The target was 3-hydroxyacyl-CoA dehydrogenase type-2, in a sequence that may cover only one domain: MIRLSAEEMMNNEPDEGGERGVIINTASVAAFEGQIGQVAYSASKGAVVGMTLPIARDLARHGIRVNTVAPGLFLTPLLEGLPEKVQNALAKSVPFPNRLGDPSDYAHMVAAIIENPMMNGEVVRIDGAIRMQP

The starting binder was this nanobody, numbered sequentially along its chain: QVQLVESGGGLVRPGGSLRLSCAASGSVSSIVYEGWYRQAPGKQRELVARIPITGRIKYADSVKGRFTISRDNAKNAVYLQMNSLKPEDTAVYYCNALIYNYVLQSYWGQGTQVTVSS

Backbone model:
Amino acid sequence: MIRLSAEEMMNNEPDEGGERGVIINTASVAAFEGQIGQVAYSASKGAVVGMTLPIARDLARHGIRVNTVAPGLFLTPLLEGLPEKVQNALAKSVPFPNRLGDPSDYAHMVAAIIENPMMNGEVVRIDGAIRMQP
Amino acid sequence: QVQLVESGGGLVRPGGSLRLSCAASGSVSSIVYEGWYRQAPGKQRELVARIPITGRIKYADSVKGRFTISRDNAKNAVYLQMNSLKPEDTAVYYCNALIYNYVLQSYWGQGTQVTVSS
Repeated sequence: MIRLSAEEMMNNEPDEGGERGVIINTASVAAFEGQIGQVAYSASKGAVVGMTLPIARDLARHGIRVNTVAPGLFLTPLLEGLPEKVQNALAKSVPFPNRLGDPSDYAHMVAAIIENPMMNGEVVRIDGAIRMQP
Repeated sequence: QVQLVESGGGLVRPGGSLRLSCAASGSVSSIVYEGWYRQAPGKQRELVARIPITGRIKYADSVKGRFTISRDNAKNAVYLQMNSLKPEDTAVYYCNALIYNYVLQSYWGQGTQVTVSS
């Protein structure tokens, strides 16, 4: 299921550049490097990745852009509940900037996609160059 | 679980000014953008002003030079200063925010009425 953002619906009037809206889906780096025990999760996120370009092409005639953001290791409530030593080890596994992702890292990319109409049909990893271990 | 509450609407004469406020409460991890939309009777809702995390503010052409959007991070509030008001600005004004709380979601306030009339 494609997650619709708060941006324009298909019934909206187009703006001056012909755009009616932008859809931003959330995937995960697990779509690319799923770990042991993640078959269903990786499949669901892989579907989001795989659908991005064809849906963008289907909706292009309506002035609707479609992009996907794939976060890596982000500081989430689940991770905040882990011992601090575990959190630090996970942060060190991120090649640069050697920290867990922050919600503002994600939000900044979303704003950039909204502001740039040439971003269409793309899947953007926000992960500090992590590649997940098996 | 984010709530947006607007205030500051009212009746004002043409050429007057109003300042709208929107306070956000609840769990907010990061805000992608905040803004104001308006809807006049019989018309579709339209963007008035938007302030994103990137800082690239956008205004509708009909309000440029007259309206100013700003944000107070300490109060977790966004404002719309409306000067040189015209009867055409009469509408219900809605606060809107696109927020990332590990799910990307849009939130809307209940709206506040602005009436510009002699």

Every structure and binding effect here is a computer prediction, and none was measured.

## Candidate 1: P52F

P52F was predicted to be favorable for binding this target. In the binder's CDR2, Pro52 had only grazed the target's Ala111 and Glu115. Phenylalanine settled against both and also reached Ile114 on the same helix. The larger ring probably filled space that proline had left open, outweighing the loss of packing between the binder's Thr54 and the target's Glu115. This candidate became the parent sequence, the base for further mutations.

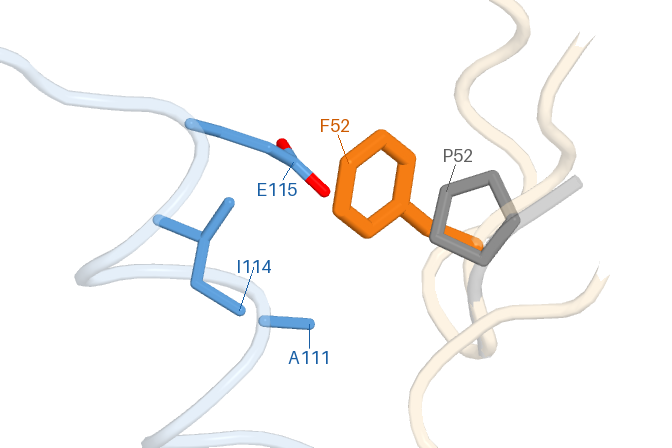
P52F, with the old side chain in gray, the new one in orange, and the target's Ala111, Ile114 and Glu115 in blue. These views use one predicted model apiece and draw its polar contacts as dashes; some don't hold up in repeat predictions, and the text doesn't count them.

## Candidate 2: E34D/R56N/Y100A

The E34D/R56N/Y100A variant was modelled as a stronger binder than the parent sequence. Position 34 in CDR1 had no stable contact with the target before or after. In CDR2, Asn56 replaced arginine's salt bridge to the target's Glu115 with a hydrogen bond. In CDR3, Ala100 still touched the target's Tyr106 but no longer its Pro103. The binder's Tyr102 also let go of the target's Pro103 and Leu75, including a hydrogen bond to the Leu75 backbone.

These changes, mostly losses, did not explain the gain, and no single mutation could take the credit. All three were carried forward.

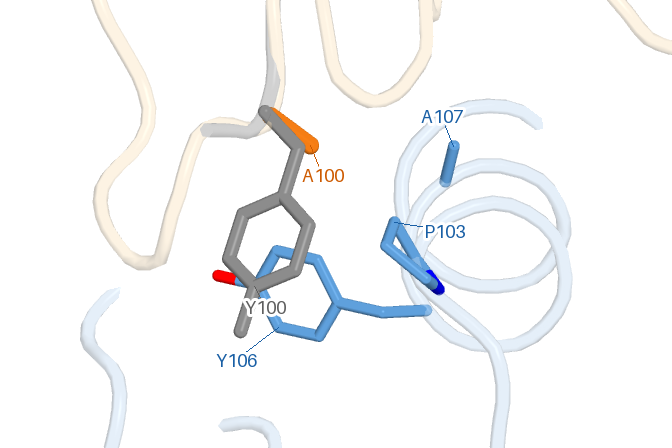
Y100A beside the target's Pro103, Tyr106 and Ala107.

## Candidate 3: V32M

As a result of V32M, predicted affinity fell sharply. Val32 in CDR1 had nestled against the target's Ala107, Val110 and Ala111, a nonpolar patch on one face of a helix. With methionine, the binder could not be placed reliably. A plausible reading is that the longer side chain did not fit where compact valine had. Valine stayed.

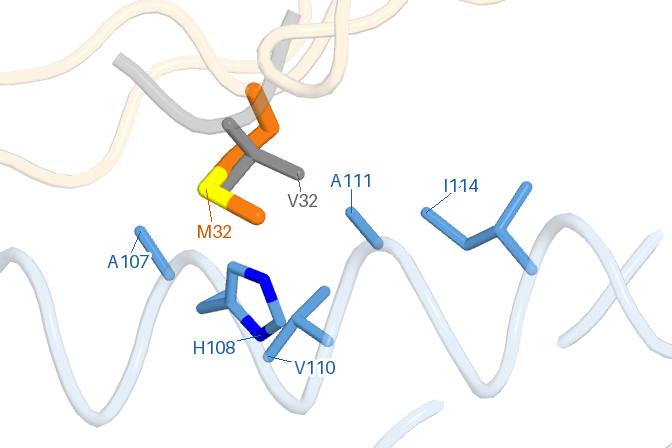
V32M among the target's Ala107, His108, Val110, Ala111 and Ile114.

## Candidate 4: Y102Q

Y102Q was expected to leave complex formation largely unaffected. Tyr102 in CDR3 had rested on the target's Thr76 and Pro77, whereas glutamine only brushed Pro77. Giving up that packing cost little, suggesting that the ring contributed little in this design. The parent sequence was kept.

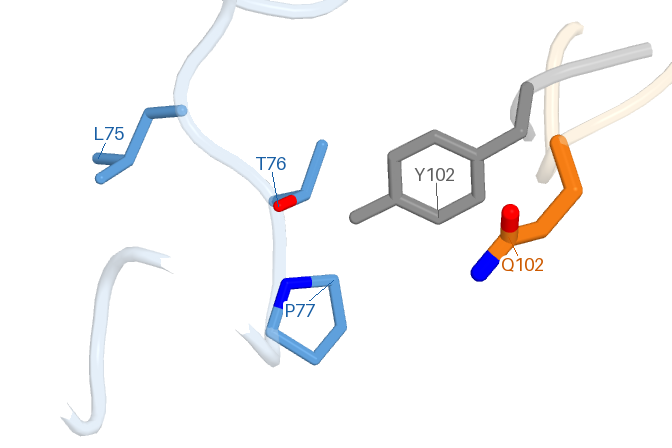
Y102Q near the target's Leu75, Thr76 and Pro77.

## Candidate 5: Y102F

For Y102F, the computed binding outlook was neutral. Phenylalanine, which keeps tyrosine's ring but lacks its hydroxyl, stayed against the target's Thr76 and lost Pro77. Together with the glutamine result, this pointed to a tolerant position where neither ring nor hydroxyl was essential. The mutation was not adopted.

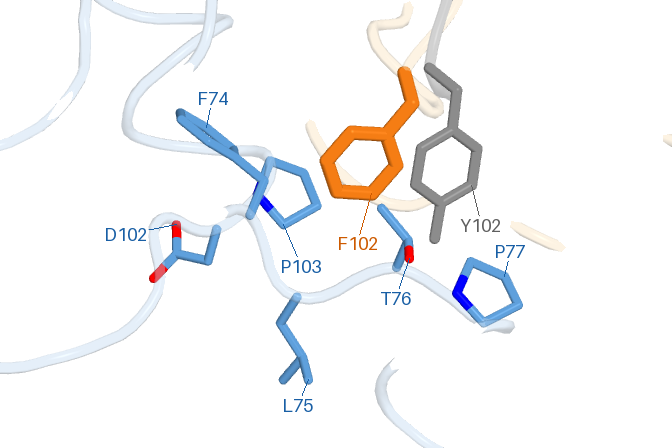
Y102F with the target's Phe74, Leu75, Thr76, Pro77, Asp102 and Pro103.

## Candidate 6: F52V

The F52V change hurt predicted binding. Valine in this CDR2 position still met the target's Ala111 and Glu115 but fell short of Ile114. Elsewhere, the binder's Ile53 lost the target's Ser104, while its Ala100 picked up the target's Ala107. Both proline and valine had now missed Ile114 and fared worse than phenylalanine, so reach seemed to matter as well as nonpolar character. Phe52 was retained.

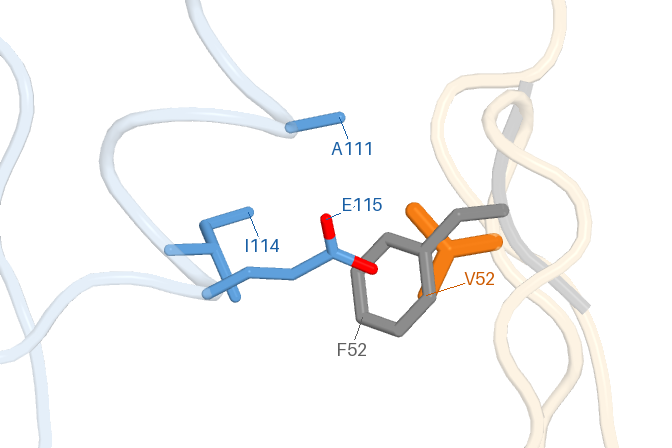
F52V facing the target's Ala111, Ile114 and Glu115.

## Candidate 7: S30N/T54L/Y102F

S30N/T54L/Y102F was computed to be strongly unfavorable against this target. Asn30 in CDR1 added contact with the target's Ser104, and Phe102 in CDR3 added its Pro103. In CDR2, Leu54 lay against the target's His108, Ala111 and Ala112 but gave up threonine's hydrogen bond to Glu115. Meanwhile, the binder's Ser29, Ile53 and Leu104 parted from the target's Pro103, Ser104 and Ile24, respectively.

Since Y102F alone had been neutral, suspicion fell on the other two mutations, though their effects could not be separated. None of the three was kept.

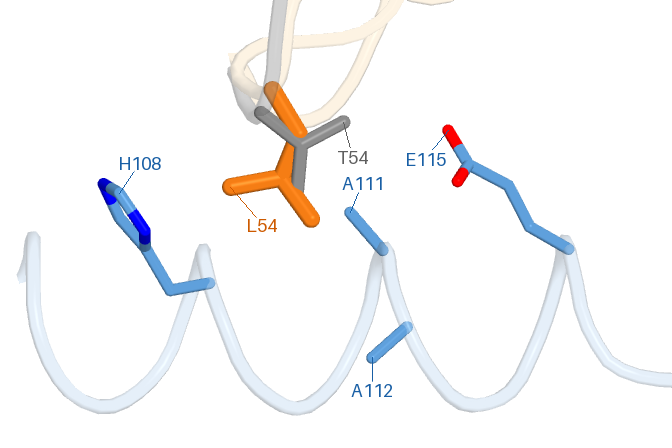
T54L alongside the target's His108, Ala111, Ala112 and Glu115.

## Candidate 8: Y33P

The Y33P variant was predicted to be a far weaker binder than the parent sequence. Tyr33 in CDR1 had leaned on the target's Ile114, and the proline version yielded no trustworthy model of the complex. Proline removes the aromatic surface, restricts the backbone and lacks an amide hydrogen, so it may have both erased a contact and distorted the stretch holding the binder's Val32. Tyrosine stayed.

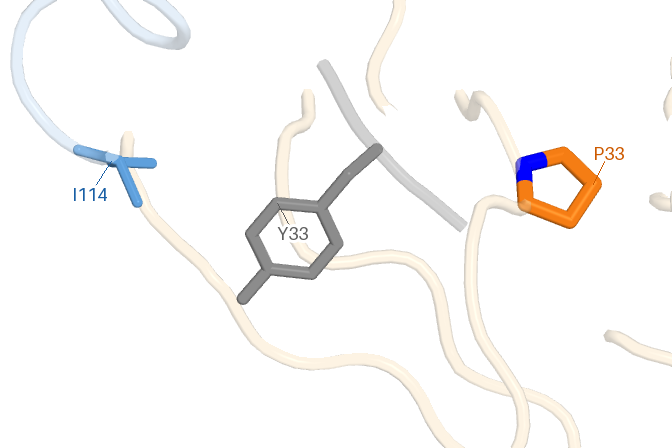
Y33P laid onto the earlier design's pose, next to the target's Ile114.

## Candidate 9: S30Y

With S30Y, modelled affinity decreased. Ser30 in CDR1 had touched only the target's Pro103. Tyrosine kept that contact, added the target's Ser104 and formed a hydrogen bond to its Asp102. However, the binder's Ser29 came away from Pro103, and its Ile53 from Ser104. The bulky ring may have won its own contacts at the expense of other binder residues, and it was not carried forward.

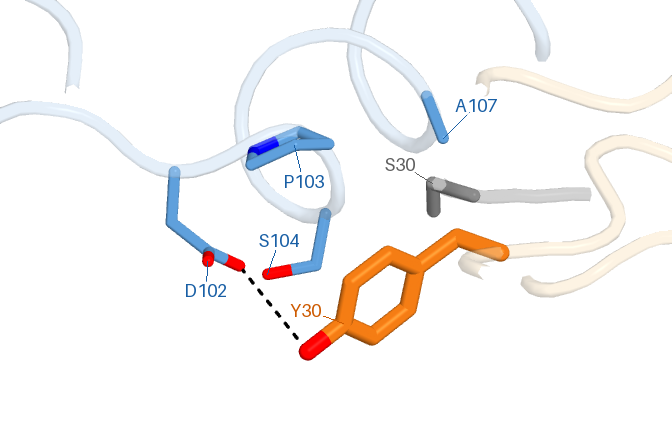
S30Y beside the target's Asp102, Pro103, Ser104 and Ala107.

## Candidate 10: N56F

N56F likely disfavored complex formation, according to the prediction. Phenylalanine in CDR2 still lay against the target's Glu115 but could not donate the hydrogen bond that asparagine had. The binder's Thr54 gained packing on that glutamate, while its Ile53 and Leu104 lost the target's Ser104 and Ile24, respectively. A nonpolar ring was probably a poor partner for a carboxylate. Asn56 remained.

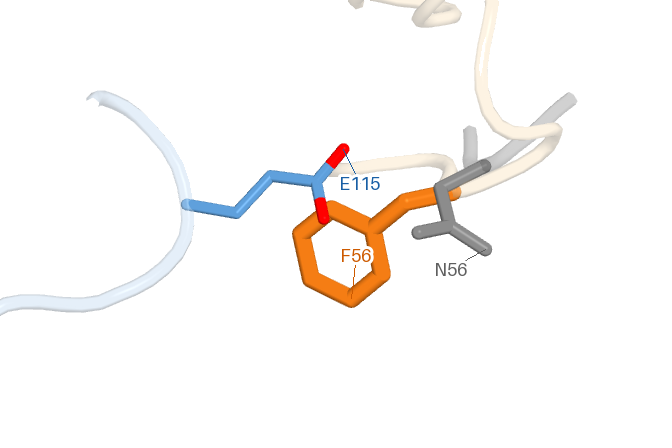
N56F next to the target's Glu115.

## Candidate 11: S30A

The predicted binding outlook for S30A was positive. Alanine in CDR1 held on to the target's Pro103 and added its Ser104. Tyrosine had done that too, but alanine did so without costing the binder's Ser29 and Ile53 their contacts. A methyl group apparently suited this close approach, perhaps because it is easier to bury than serine's hydroxyl. This candidate became the new parent sequence.

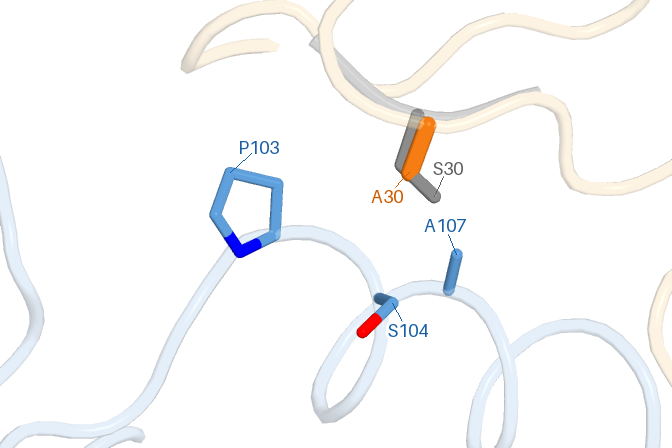
S30A with the target's Pro103, Ser104 and Ala107.

## Candidate 12: A30P

The A30P change hurt binding in the model. Proline touched the same target residues as alanine, Pro103 and Ser104, but the binder's Ser29 and Ile53 lost their hold on that pair. A new contact between the binder's Ala100 and the target's Ala107 did not compensate. Small size alone seemed insufficient, possibly because proline's rigid backbone reshaped CDR1. Ala30 was kept.

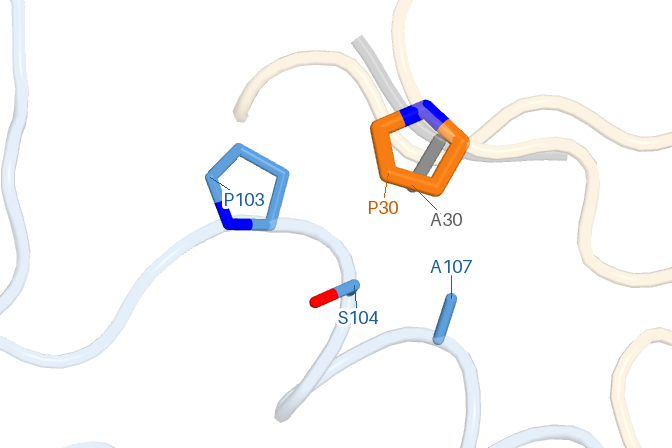
A30P near the target's Pro103, Ser104 and Ala107.

## Candidate 13: N56E

N56E was predicted to be highly unfavorable for binding. Asn56 in CDR2 had hydrogen-bonded to the target's Glu115, and with glutamate no dependable binding arrangement emerged. Repulsion between two neighboring negative charges was the likeliest cause. That reading fitted the earlier variants, in which arginine and asparagine had each offered the carboxylate a polar partner and phenylalanine had not. The parent sequence stood.

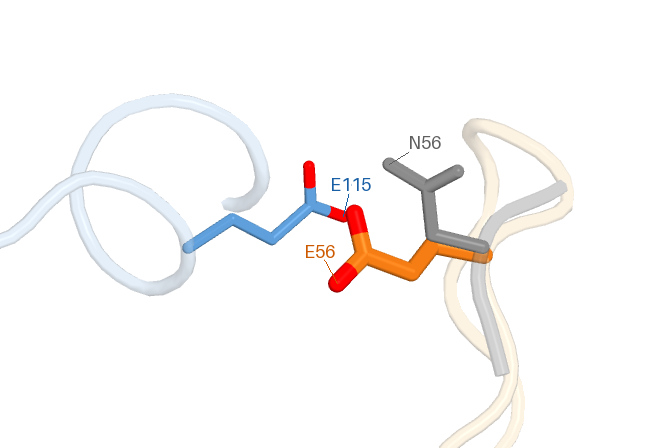
N56E and the target's Glu115.

## Candidate 14: V32M

The V32M variant, this time built on the parent sequence containing Ala30, was again modelled as a much weaker binder. Valine had still been seated on the target's Ala107, Val110 and Ala111, and methionine again left the binder's placement uncertain. The nearby CDR1 change had apparently made no room for a longer side chain, and the mutation was dropped.

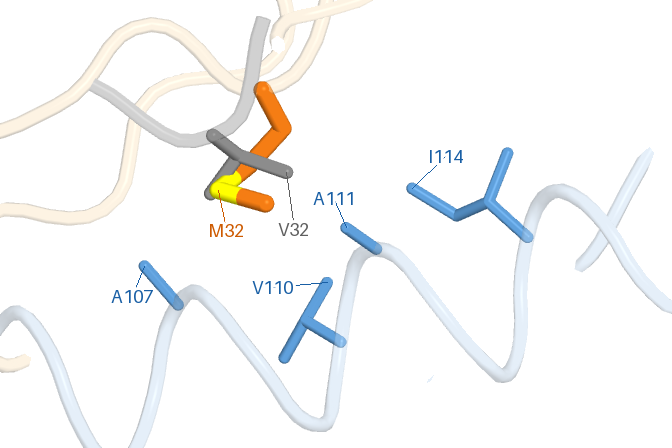
V32M beside the target's Ala107, Val110, Ala111 and Ile114.

## Candidate 15: L104F

As a result of L104F, computed affinity decreased. Leu104 in CDR3 had bridged the target's Ile24, on a strand, and its helical Tyr106 and Val110. Phenylalanine kept the helix contacts but lost Ile24, and a new backbone hydrogen bond from the binder's Tyr102 to the target's Tyr106 did not make up the difference. Branched leucine probably matched this hydrophobic spot better than a flat ring did. Leucine stayed.

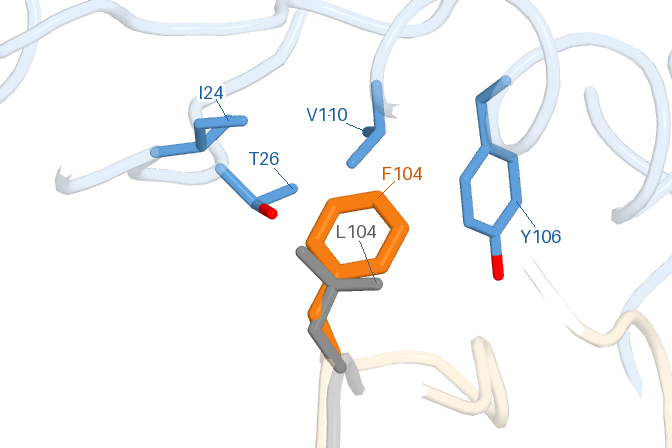
L104F among the target's Ile24, Thr26, Tyr106 and Val110.

## Candidate 16: A30W/V32I/N56H

A30W/V32I/N56H was expected to strongly disfavor complex formation. In the parent sequence, Ala30 had met the target's Pro103 and Ser104, Val32 the nonpolar patch around its Val110, and Asn56 its Glu115. The mutant complex was too uncertain for new contacts to be read. Extra bulk at the two CDR1 positions would fit the earlier results, but the blame could not be assigned to any one mutation. All three were discarded.

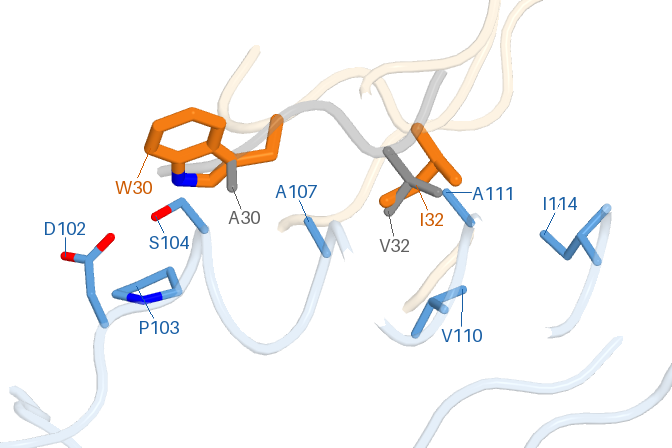
V32I and A30W with the target's Asp102, Pro103, Ser104, Ala107, Val110, Ala111 and Ile114.

## Candidate 17: T54D

For T54D, the modelled binding outlook was sharply negative. Thr54 in CDR2 had sat against the target's His108 and Glu115, hydrogen-bonding to the latter. Aspartate gave no credible docked structure. As with N56E, replacing a hydrogen bond donor with an acid probably set up repulsion with Glu115. Threonine was retained.

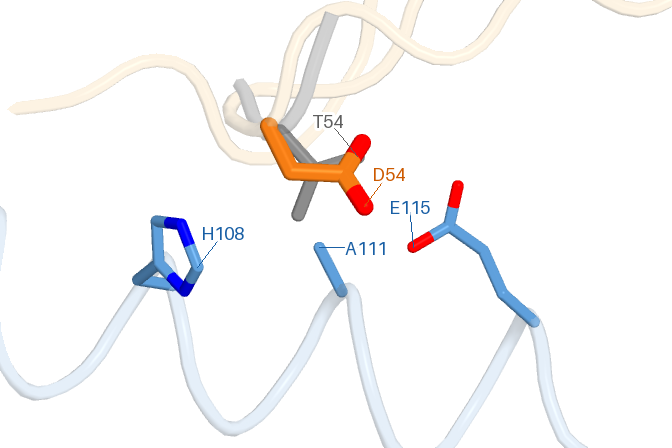
T54D laid onto the earlier design's pose, with the target's His108, Ala111 and Glu115.

## Candidate 18: A100Y

The A100Y change was about neutral for predicted binding. Restoring the original CDR3 tyrosine recovered contact with the target's Pro103 and kept its Tyr106, with no clear benefit. This hinted that the gain in candidate 2 owed more to E34D or R56N than to Y100A, although the surrounding sequence had since changed. Ala100 stayed.

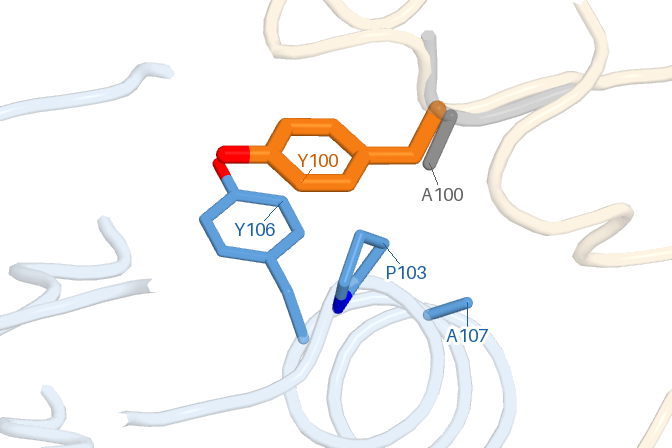
A100Y beside the target's Pro103, Tyr106 and Ala107.

## The final design and what the target favors

The best design was candidate 11, carrying S30A/E34D/P52F/R56N/Y100A. Its interface was modelled with confidence, and it was predicted to bind far better than the starting nanobody.

Its sequence was: QVQLVESGGGLVRPGGSLRLSCAASGSVSAIVYDGWYRQAPGKQRELVARIFITGNIKYADSVKGRFTISRDNAKNAVYLQMNSLKPEDTAVYYCNALIANYVLQSYWGQGTQVTVSS

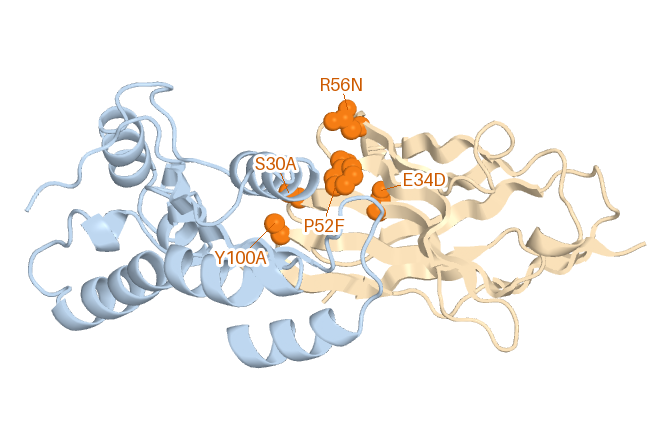
The whole final complex, with the target in pale blue, the binder in pale orange and the side chains that differ from the start as orange spheres.

The predictions favored a binder fitted closely to the target's helical surface from Pro103 to Glu115. On the binder, that meant compact Val32 against the target's Ala107, Val110 and Ala111, aromatic Tyr33 and Phe52 reaching its Ile114, and Leu104 extending to its Ile24. Alanine did best at binder position 30, where it left Ser29 and Ile53 in contact with the target. Binder positions 100 and 102 were more forgiving.

Around the target's Glu115, the predictions favored hydrogen bond donors, namely the binder's Thr54 and Asn56. They argued against acids at either position, phenylalanine at 56 or 104, methionine at 32, a small residue at 52, bulk at 30, and proline at 30 or 33. Added contacts alone were a poor guide, and the favored side chains were generally those that fitted while leaving the binder's other contacts along the helix in place.